# Fitting a minibinder to a Bowservirus minor tail protein

How do we persuade a protein surface to trade water for a partner? Our target, a minor tail protein from Bowservirus, offers strands and loops where aromatic and aliphatic side chains lie among charges and backbone polar groups. A binder must cover the oily parts while replacing the hydrogen bonds it takes away.

The target sequence: MIITGAFLAESVIGNDGKFYVWGGAVTEWGRPPGASVSIPLVLLLQAEPGDTTTSLPGELFTPDGSSHELRFDVLPAALEGTDVGWLSAGINLGPENPDGRYIILVGDVSLPVRLITRP

Our starting minibinder, 79 residues long: GKEIKKSKFEDLMERFSTILSIIKENGARYALTLELSVSGDKYKLTLIASKNYEDLAKKIVEEVAKKFPDMEVEVKVIN

This is the structural model for those sequences.
Amino acid sequence: MIITGAFLAESVIGNDGKFYVWGGAVTEWGRPPGASVSIPLVLLLQAEPGDTTTSLPGELFTPDGSSHELRFDVLPAALEGTDVGWLSAGINLGPENPDGRYIILVGDVSLPVRLITRP
Amino acid sequence: GKEIKKSKFEDLMERFSTILSIIKENGARYALTLELSVSGDKYKLTLIASKNYEDLAKKIVEEVAKKFPDMEVEVKVIN
Repeated sequence: MIITGAFLAESVIGNDGKFYVWGGAVTEWGRPPGASVSIPLVLLLQAEPGDTTTSLPGELFTPDGSSHELRFDVLPAALEGTDVGWLSAGINLGPENPDGRYIILVGDVSLPVRLITRP
Repeated sequence: GKEIKKSKFEDLMERFSTILSIIKENGARYALTLELSVSGDKYKLTLIASKNYEDLAKKIVEEVAKKFPDMEVEVKVIN
């Protein structure tokens, strides 16, 4: 399974194997004090011959430079009987995650996003 | 008369814009993530909310359901 593209969005609207994006190219995300948030991520996918991939790895780099493993489930609906598809997932950040610059690494794509608490 | 039926896309975008307006009017702009999906003629809204925003998210989905009675709505709580 090859990740052919990745991006963050404010909202993803699924429609019969296609999608629409509202607020593409997200680079920062605001939250109320004490709140958890879910930042939408879209992955564009290409299956290889005989591909049985059900999970894709990623990494989340926190503002202090540490890294954490991410995993993205690849359900059959992501490809809908073709070798080209997509999935969306939520990057969840809770109150224990400090504000600052995060980096999401998936495939060869690096996605910076700044987490900001707004009163 | 002159009423022209909206395309499926126009209906979807109008619903999405209306839902965003309801979220904004309730002061929930930064508290909720919105997912909207369409399968055939069935619309589903999922609002993703922190636990302390669950009640507000439920109020918002109830407002949405009144405006769009054919829409399935749910709240998904994250910790």

Every complex here is a model, and every binding outcome is a prediction drawn from such models, not a measurement. Mutations are always in the binder, and each variant is built on and compared with the best design so far, the incumbent.

## 1. L20R and L34I

We begin with binder L20, in the first helix, resting on target W22, and binder L34, in the first strand, making a backbone hydrogen bond to target S11.

The variant outperforms the starting design in silico and becomes the incumbent. The arginine still packs on target W22, while the isoleucine only grazes target S11 and V12. Arginine can lay its long chain and positive charge against an aromatic ring, which may help, though we cannot separate the two mutations.

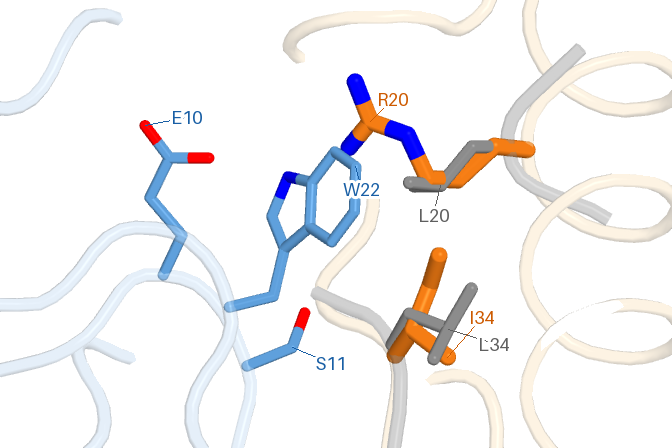
L20R and L34I near target E10, S11 and W22, with old side chains gray, new ones orange and target residues blue. Each close-up shows one of several predicted models, with close polar atoms joined by dashes; the description keeps to bonds found in a majority of the models.

## 2. F16I and I34Y

Binder F16 sits on the helix against target S11, I13 and W22; binder I34 skims target S11 and V12.

This pair is expected to reduce affinity sharply, and no reliable bound arrangement emerges. Isoleucine may cover the patch less well than a flat ring, or tyrosine may crowd the strand.

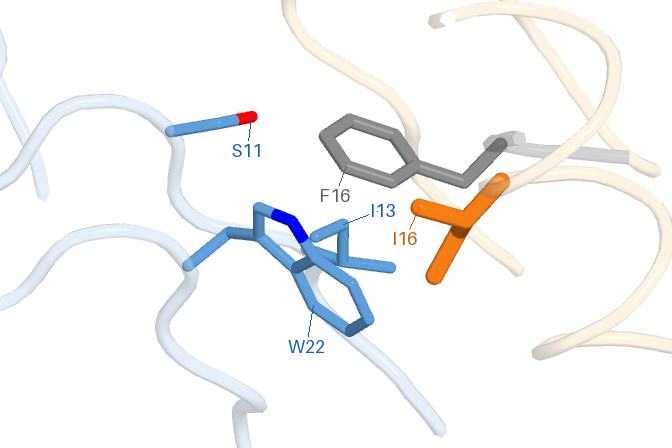
F16I with target S11, I13 and W22.

## 3. E35M and N52K

Both contacts are faint: binder E35, on the first strand, with target V12, and binder N52, in a loop, with target G34 and A35.

The variant underperforms in silico. The methionine brushes target S88, and the lysine hydrogen-bonds to the backbone of target P33. That added bond is evidently not enough, and the contacts leave the loss unexplained.

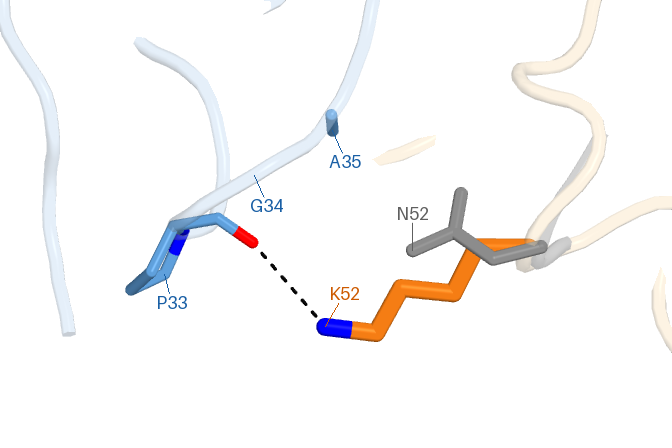
N52K beside target P33, G34 and A35.

## 4. L12F, F16V and I34V

On the helix, binder L12 lies against target I13 and Y20, and binder F16 against target S11, I13 and W22. Binder I34 has only its light touch on target S11 and V12.

A large loss of affinity is predicted, with no convincing docked position. Enlarging one helix side chain while shrinking its neighbor plausibly spoils the hydrophobic fit, although the strand mutation could contribute.

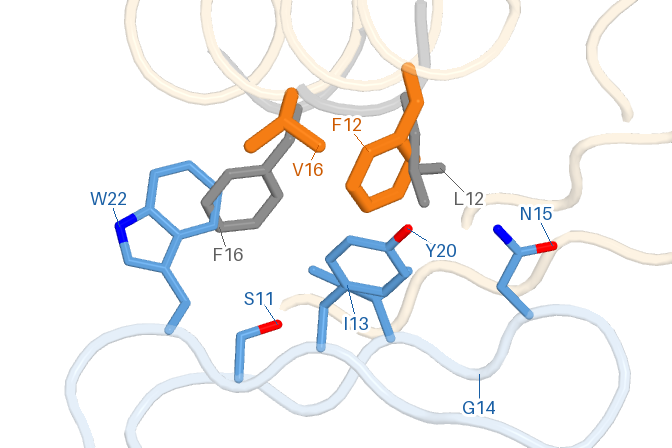
L12F and L12's helix neighbor F16V facing target S11, I13, Y20 and W22.

## 5. Y30R, S39T and I78F

Binder Y30, in a loop, grazes target G30, R31 and P32, and binder S39 grazes target D16. Binder I78, in the third strand, nestles against target S36, V37, S38 and N92.

In silico, the variant underperforms badly, and its placement is uncertain. The ring may not fit the isoleucine's niche, and the new arginine may be repelled by target R31 and R118.

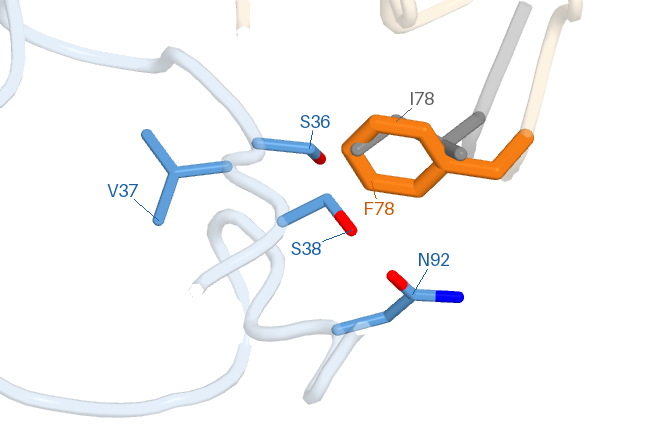
I78F with target S36, V37, S38 and N92.

## 6. R20Q, Y30W and I48V

Here binder R20 rests on target W22, binder Y30 skims target G30, R31 and P32, and binder I48, in the second strand, meets target S38.

These mutations are expected to reduce affinity. The valine keeps its contact, but the glutamine hardly reaches target W22, and the binder's new tryptophan makes only glancing contacts. Poorer coverage of target W22 is one plausible cause.

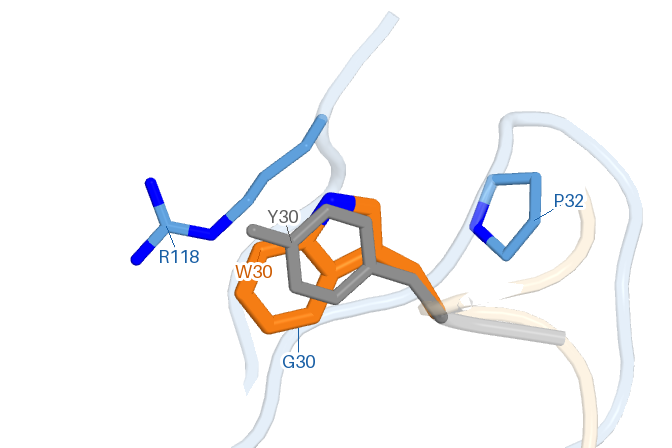
Y30W near target G30, P32 and R118.

## 7. E35D, S37N and I78S

Along the first strand, binder E35 brushes target V12 and binder S37 fits against target G14. Binder I78 fills its niche among target S36, V37, S38 and N92.

Predicted affinity falls steeply, and modeling finds no dependable complex. Serine would leave much of that niche empty, while aspartate and asparagine both tend to disfavor strands.

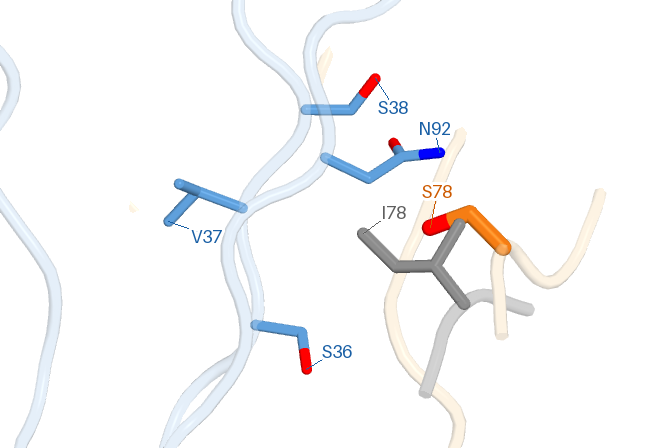
I78S with target S36, V37, S38 and N92.

## 8. F16W and E35Y

We return to binder F16, on target S11, I13 and W22, and binder E35, just reaching target V12.

The incumbent holds, as this variant underperforms in silico. Yet the new tryptophan keeps the same partners, the tyrosine packs on target V12 and P40, and binder I34 gains a backbone hydrogen bond to target S11. The contacts don't explain the loss; the larger rings may carry a cost in strain.

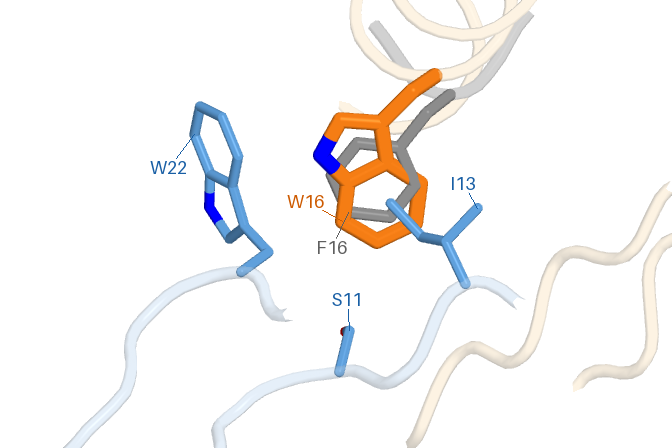
F16W against target S11, I13 and W22.

## 9. K8Q, S17L and N52Q

On the helix, binder K8 forms a salt bridge with target D16, and binder S17 has no steady partner. Binder N52 lightly touches target G34 and A35.

Together these are expected to enhance affinity, and all three carry forward. The salt bridge goes, leaving binder Q8 grazing target N15. But binder L17 now packs on target W22, and binder Q52 lies against target A35 while hydrogen-bonding to the backbone of target P33. The added packing may outweigh an exposed charge pair.

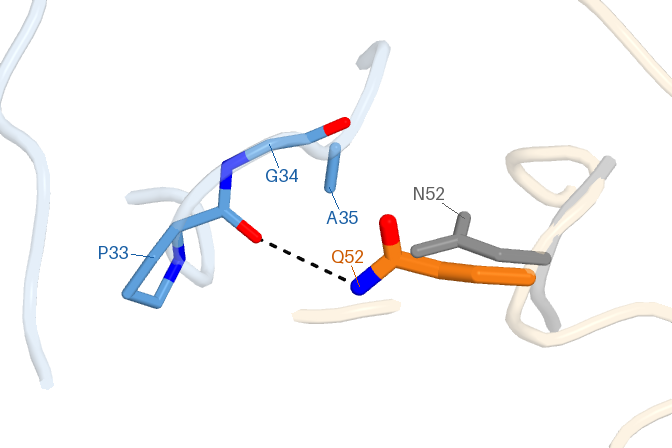
N52Q beside target P33, G34 and A35.

## 10. E14D and Y30Q

Binder E14, on the helix, makes no lasting target contact. In this incumbent, binder Y30 leans on target R118.

Expected affinity is essentially unchanged, so we keep the incumbent. The aspartate also lacks a partner, while the glutamine packs on target P32 and R118. An aromatic ring seems dispensable here.

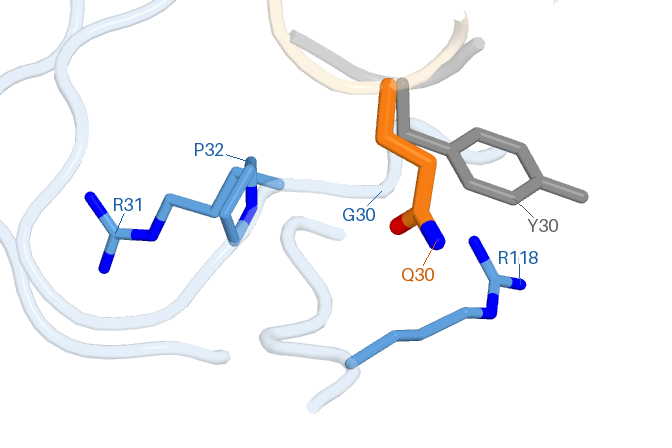
Y30Q near target G30, R31, P32 and R118.

## 11. M13G and Y53F

Binder M13, within the helix, brushes target I13, and binder Y53, in a loop, covers target P32.

The variant underperforms by a wide margin in silico. The phenylalanine still covers the proline, and the glycine grazes target Y20. Binder F9 picks up target K18, but binder L12 loses target Y20, binder S37 loses target G14, and binder V38 loses its backbone bond to target D16. Glycine may loosen the helix and disturb the neighboring strand.

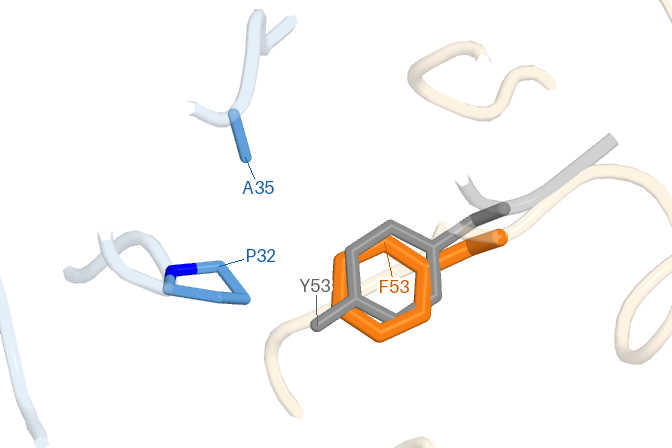
Y53F with target P32 and A35.

## 12. E14D, Y30Q and V73L

Neither binder E14 nor binder V73, in the third strand, holds a target contact; binder Y30 rests on target R118.

In silico it is a tie, and the incumbent stays. The glutamine meets target G30, P32 and R118, the other two positions remain without partners, and binder Q52 slips off target A35. These conservative changes away from the interface appear tolerated.

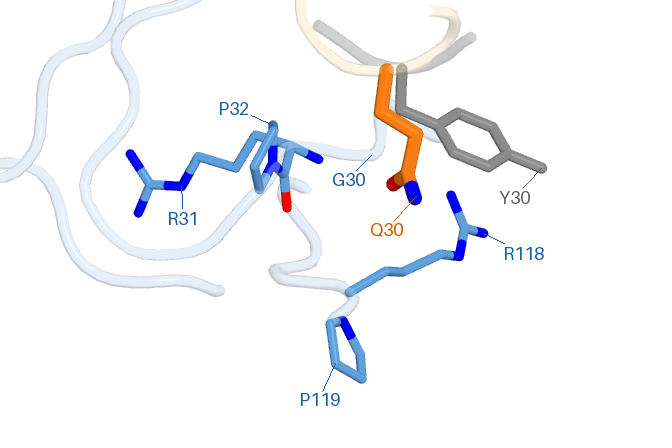
Y30Q near target G30, R31, P32, R118 and P119.

## 13. I34S and I48L

Two strand isoleucines change: binder I34, which skims target S11, and binder I48, which packs on target S38.

We see a large expected reduction in affinity. The serine and leucine only graze those partners. Binder Y30 and Y53 gain some packing, but binder S50 loses its hydrogen bond to the backbone of target S36, and binder Q52 leaves target A35. Removing two beta-branched, strand-favoring residues may unsettle the binder's sheet.

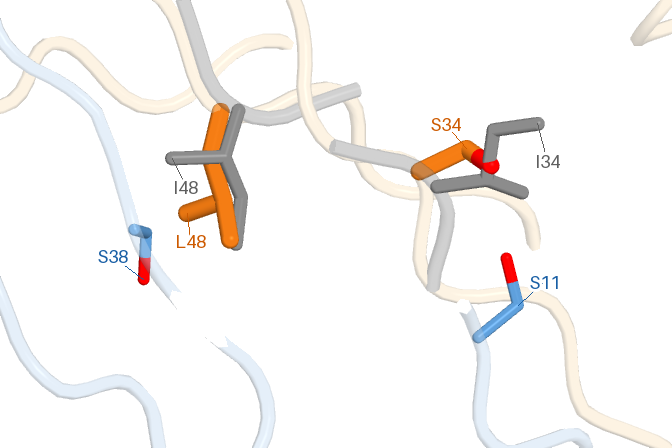
I48L and I34S with target S11 and S38.

## 14. L36I and S39D

In the first strand, binder L36 packs on target I13 and pairs backbone to backbone with target G14. Binder S39 hydrogen-bonds to target D16.

This variant underperforms severely in silico. The isoleucine preserves both interactions, but the aspartate puts a negative charge beside target D16. Despite gains elsewhere, binder V38 and G40 lose their backbone bonds to that residue, and binder S37 leaves target G14. Repulsion probably peels this end of the strand away.

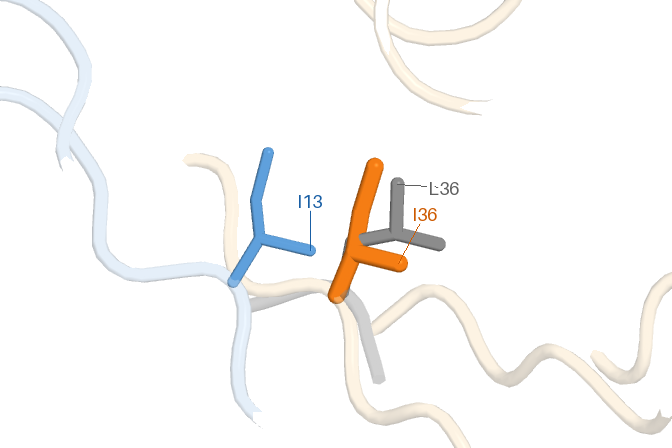
L36I beside target I13.

## 15. Y30Q and D41G

Both sit in loops: binder Y30 against target R118, and binder D41 without a steady partner.

The pair is expected to enhance affinity, giving us a new incumbent. The glutamine packs on target G30, P32 and R118, and the glycine makes no lasting contact. Binder Q8 now hydrogen-bonds to target N15 and D16, and binder L12 reaches target N15. Since the earlier Y30Q variants tied, D41G is the likelier contributor, perhaps by freeing the loop or removing negative charge near target D16.

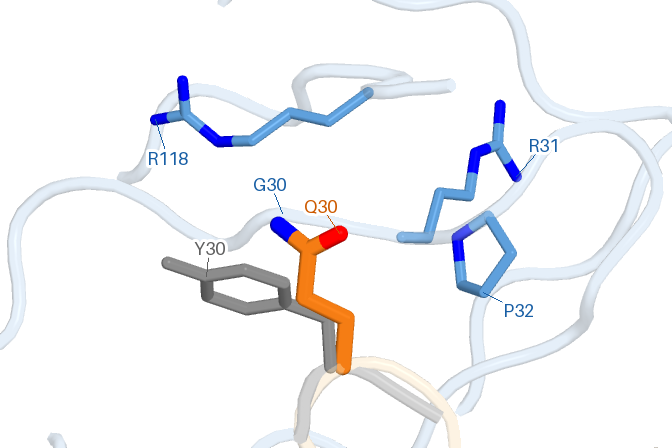
Y30Q with target G30, R31, P32 and R118.

## 16. G27N, L36V and F68Y

Binder G27 and F68 are loop residues with no steady target contacts. Binder L36 touches target I13 and pairs with the backbone of target G14.

The variant outperforms the incumbent in silico and replaces it. The valine keeps the backbone pairing but gives up target I13, binder L12 loses target Y20, and neither loop mutation finds a partner. Contacts don't account for this gain; valine's preference for strands might.

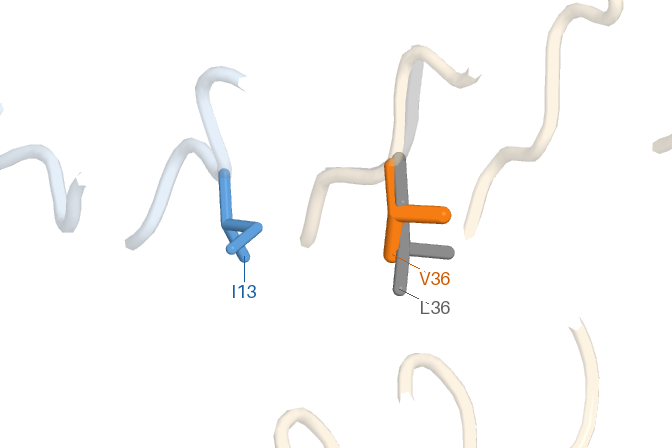
L36V beside target I13.

## 17. Q30L, V36M and S50Q

Binder Q30 now packs on target G30 and hydrogen-bonds to target R118. Binder V36 pairs with target G14, and binder S50, in the second strand, sits against target A35 and S36.

Affinity is expected to drop greatly, and no trustworthy binding mode appears. Leucine's side chain cannot hydrogen-bond to arginine, and the two longer side chains may crowd close-fitting strands.

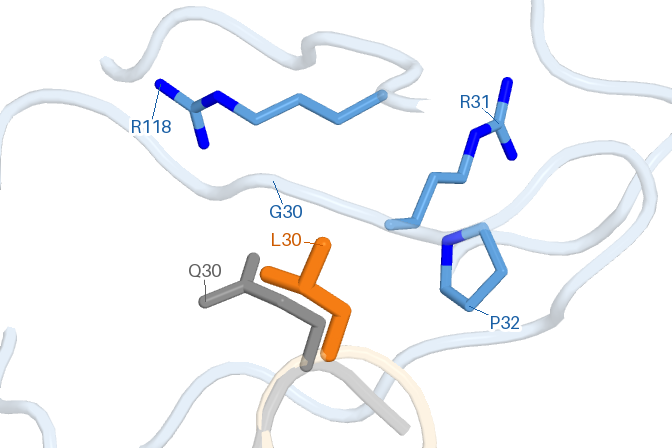
Q30L near target G30, R31, P32 and R118.

## 18. L12P and S50D

Binder L12 rests on target I13 and N15, and binder S50 on target A35 and S36.

In silico, this variant greatly underperforms. The aspartate keeps its packing and hydrogen-bonds to target S36, the proline meets target N15 and Y20, and binder R20 gains a salt bridge to target E10. However, binder Q8 loses its hydrogen bonds and binder F9 leaves target Y20. Proline probably distorts the helix, outweighing the gains.

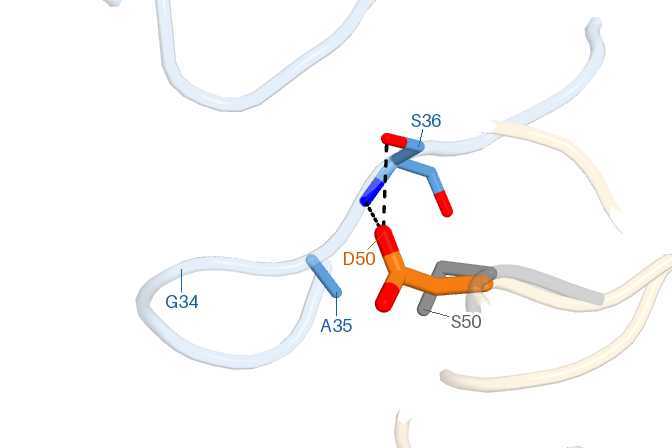
S50D beside target G34, A35 and S36.

## What this target wants

The best design is variant 16, which far outperforms the start in silico and has a confidently modeled interface. It carries K8Q, S17L, L20R, G27N, Y30Q, L34I, L36V, D41G, N52Q and F68Y.

Its sequence: GKEIKKSQFEDLMERFLTIRSIIKENNARQALTIEVSVSGGKYKLTLIASKQYEDLAKKIVEEVAKKYPDMEVEVKVIN

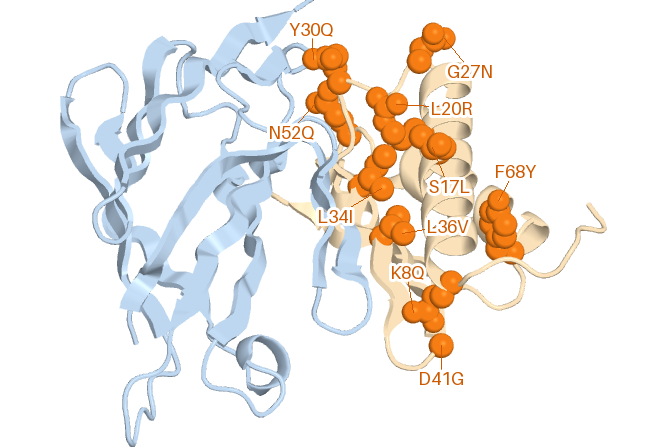
The final complex, with the target pale blue, the binder pale orange and side chains that differ from the start as orange spheres.

Mutations came in groups, so our lessons are inferences. The predictions favor an intact helix laying binder F9, L12, M13, F16 and L17 across target I13, Y20 and W22, with binder R20 adding its long side chain over the tryptophan. Every variant replacing binder F16 fares worse.

They also favor a strand whose backbone, through binder V36, V38 and the adjoining G40, bonds to target G14 and D16. Binder T33, I48 and I78 engage the region around target S38, where isoleucine suits the latter two positions, and a small serine suits binder position 50. Around the rim, neutral glutamines at binder positions 8, 30 and 52 supply hydrogen bonds, while binder Y53 covers target P32.

What the predictions discourage is glycine or proline within the helix, negative charge beside target D16, and trading away the branched side chains of the binder's strands. An extra contact seems worth little if it disturbs the helix or the backbone pairing.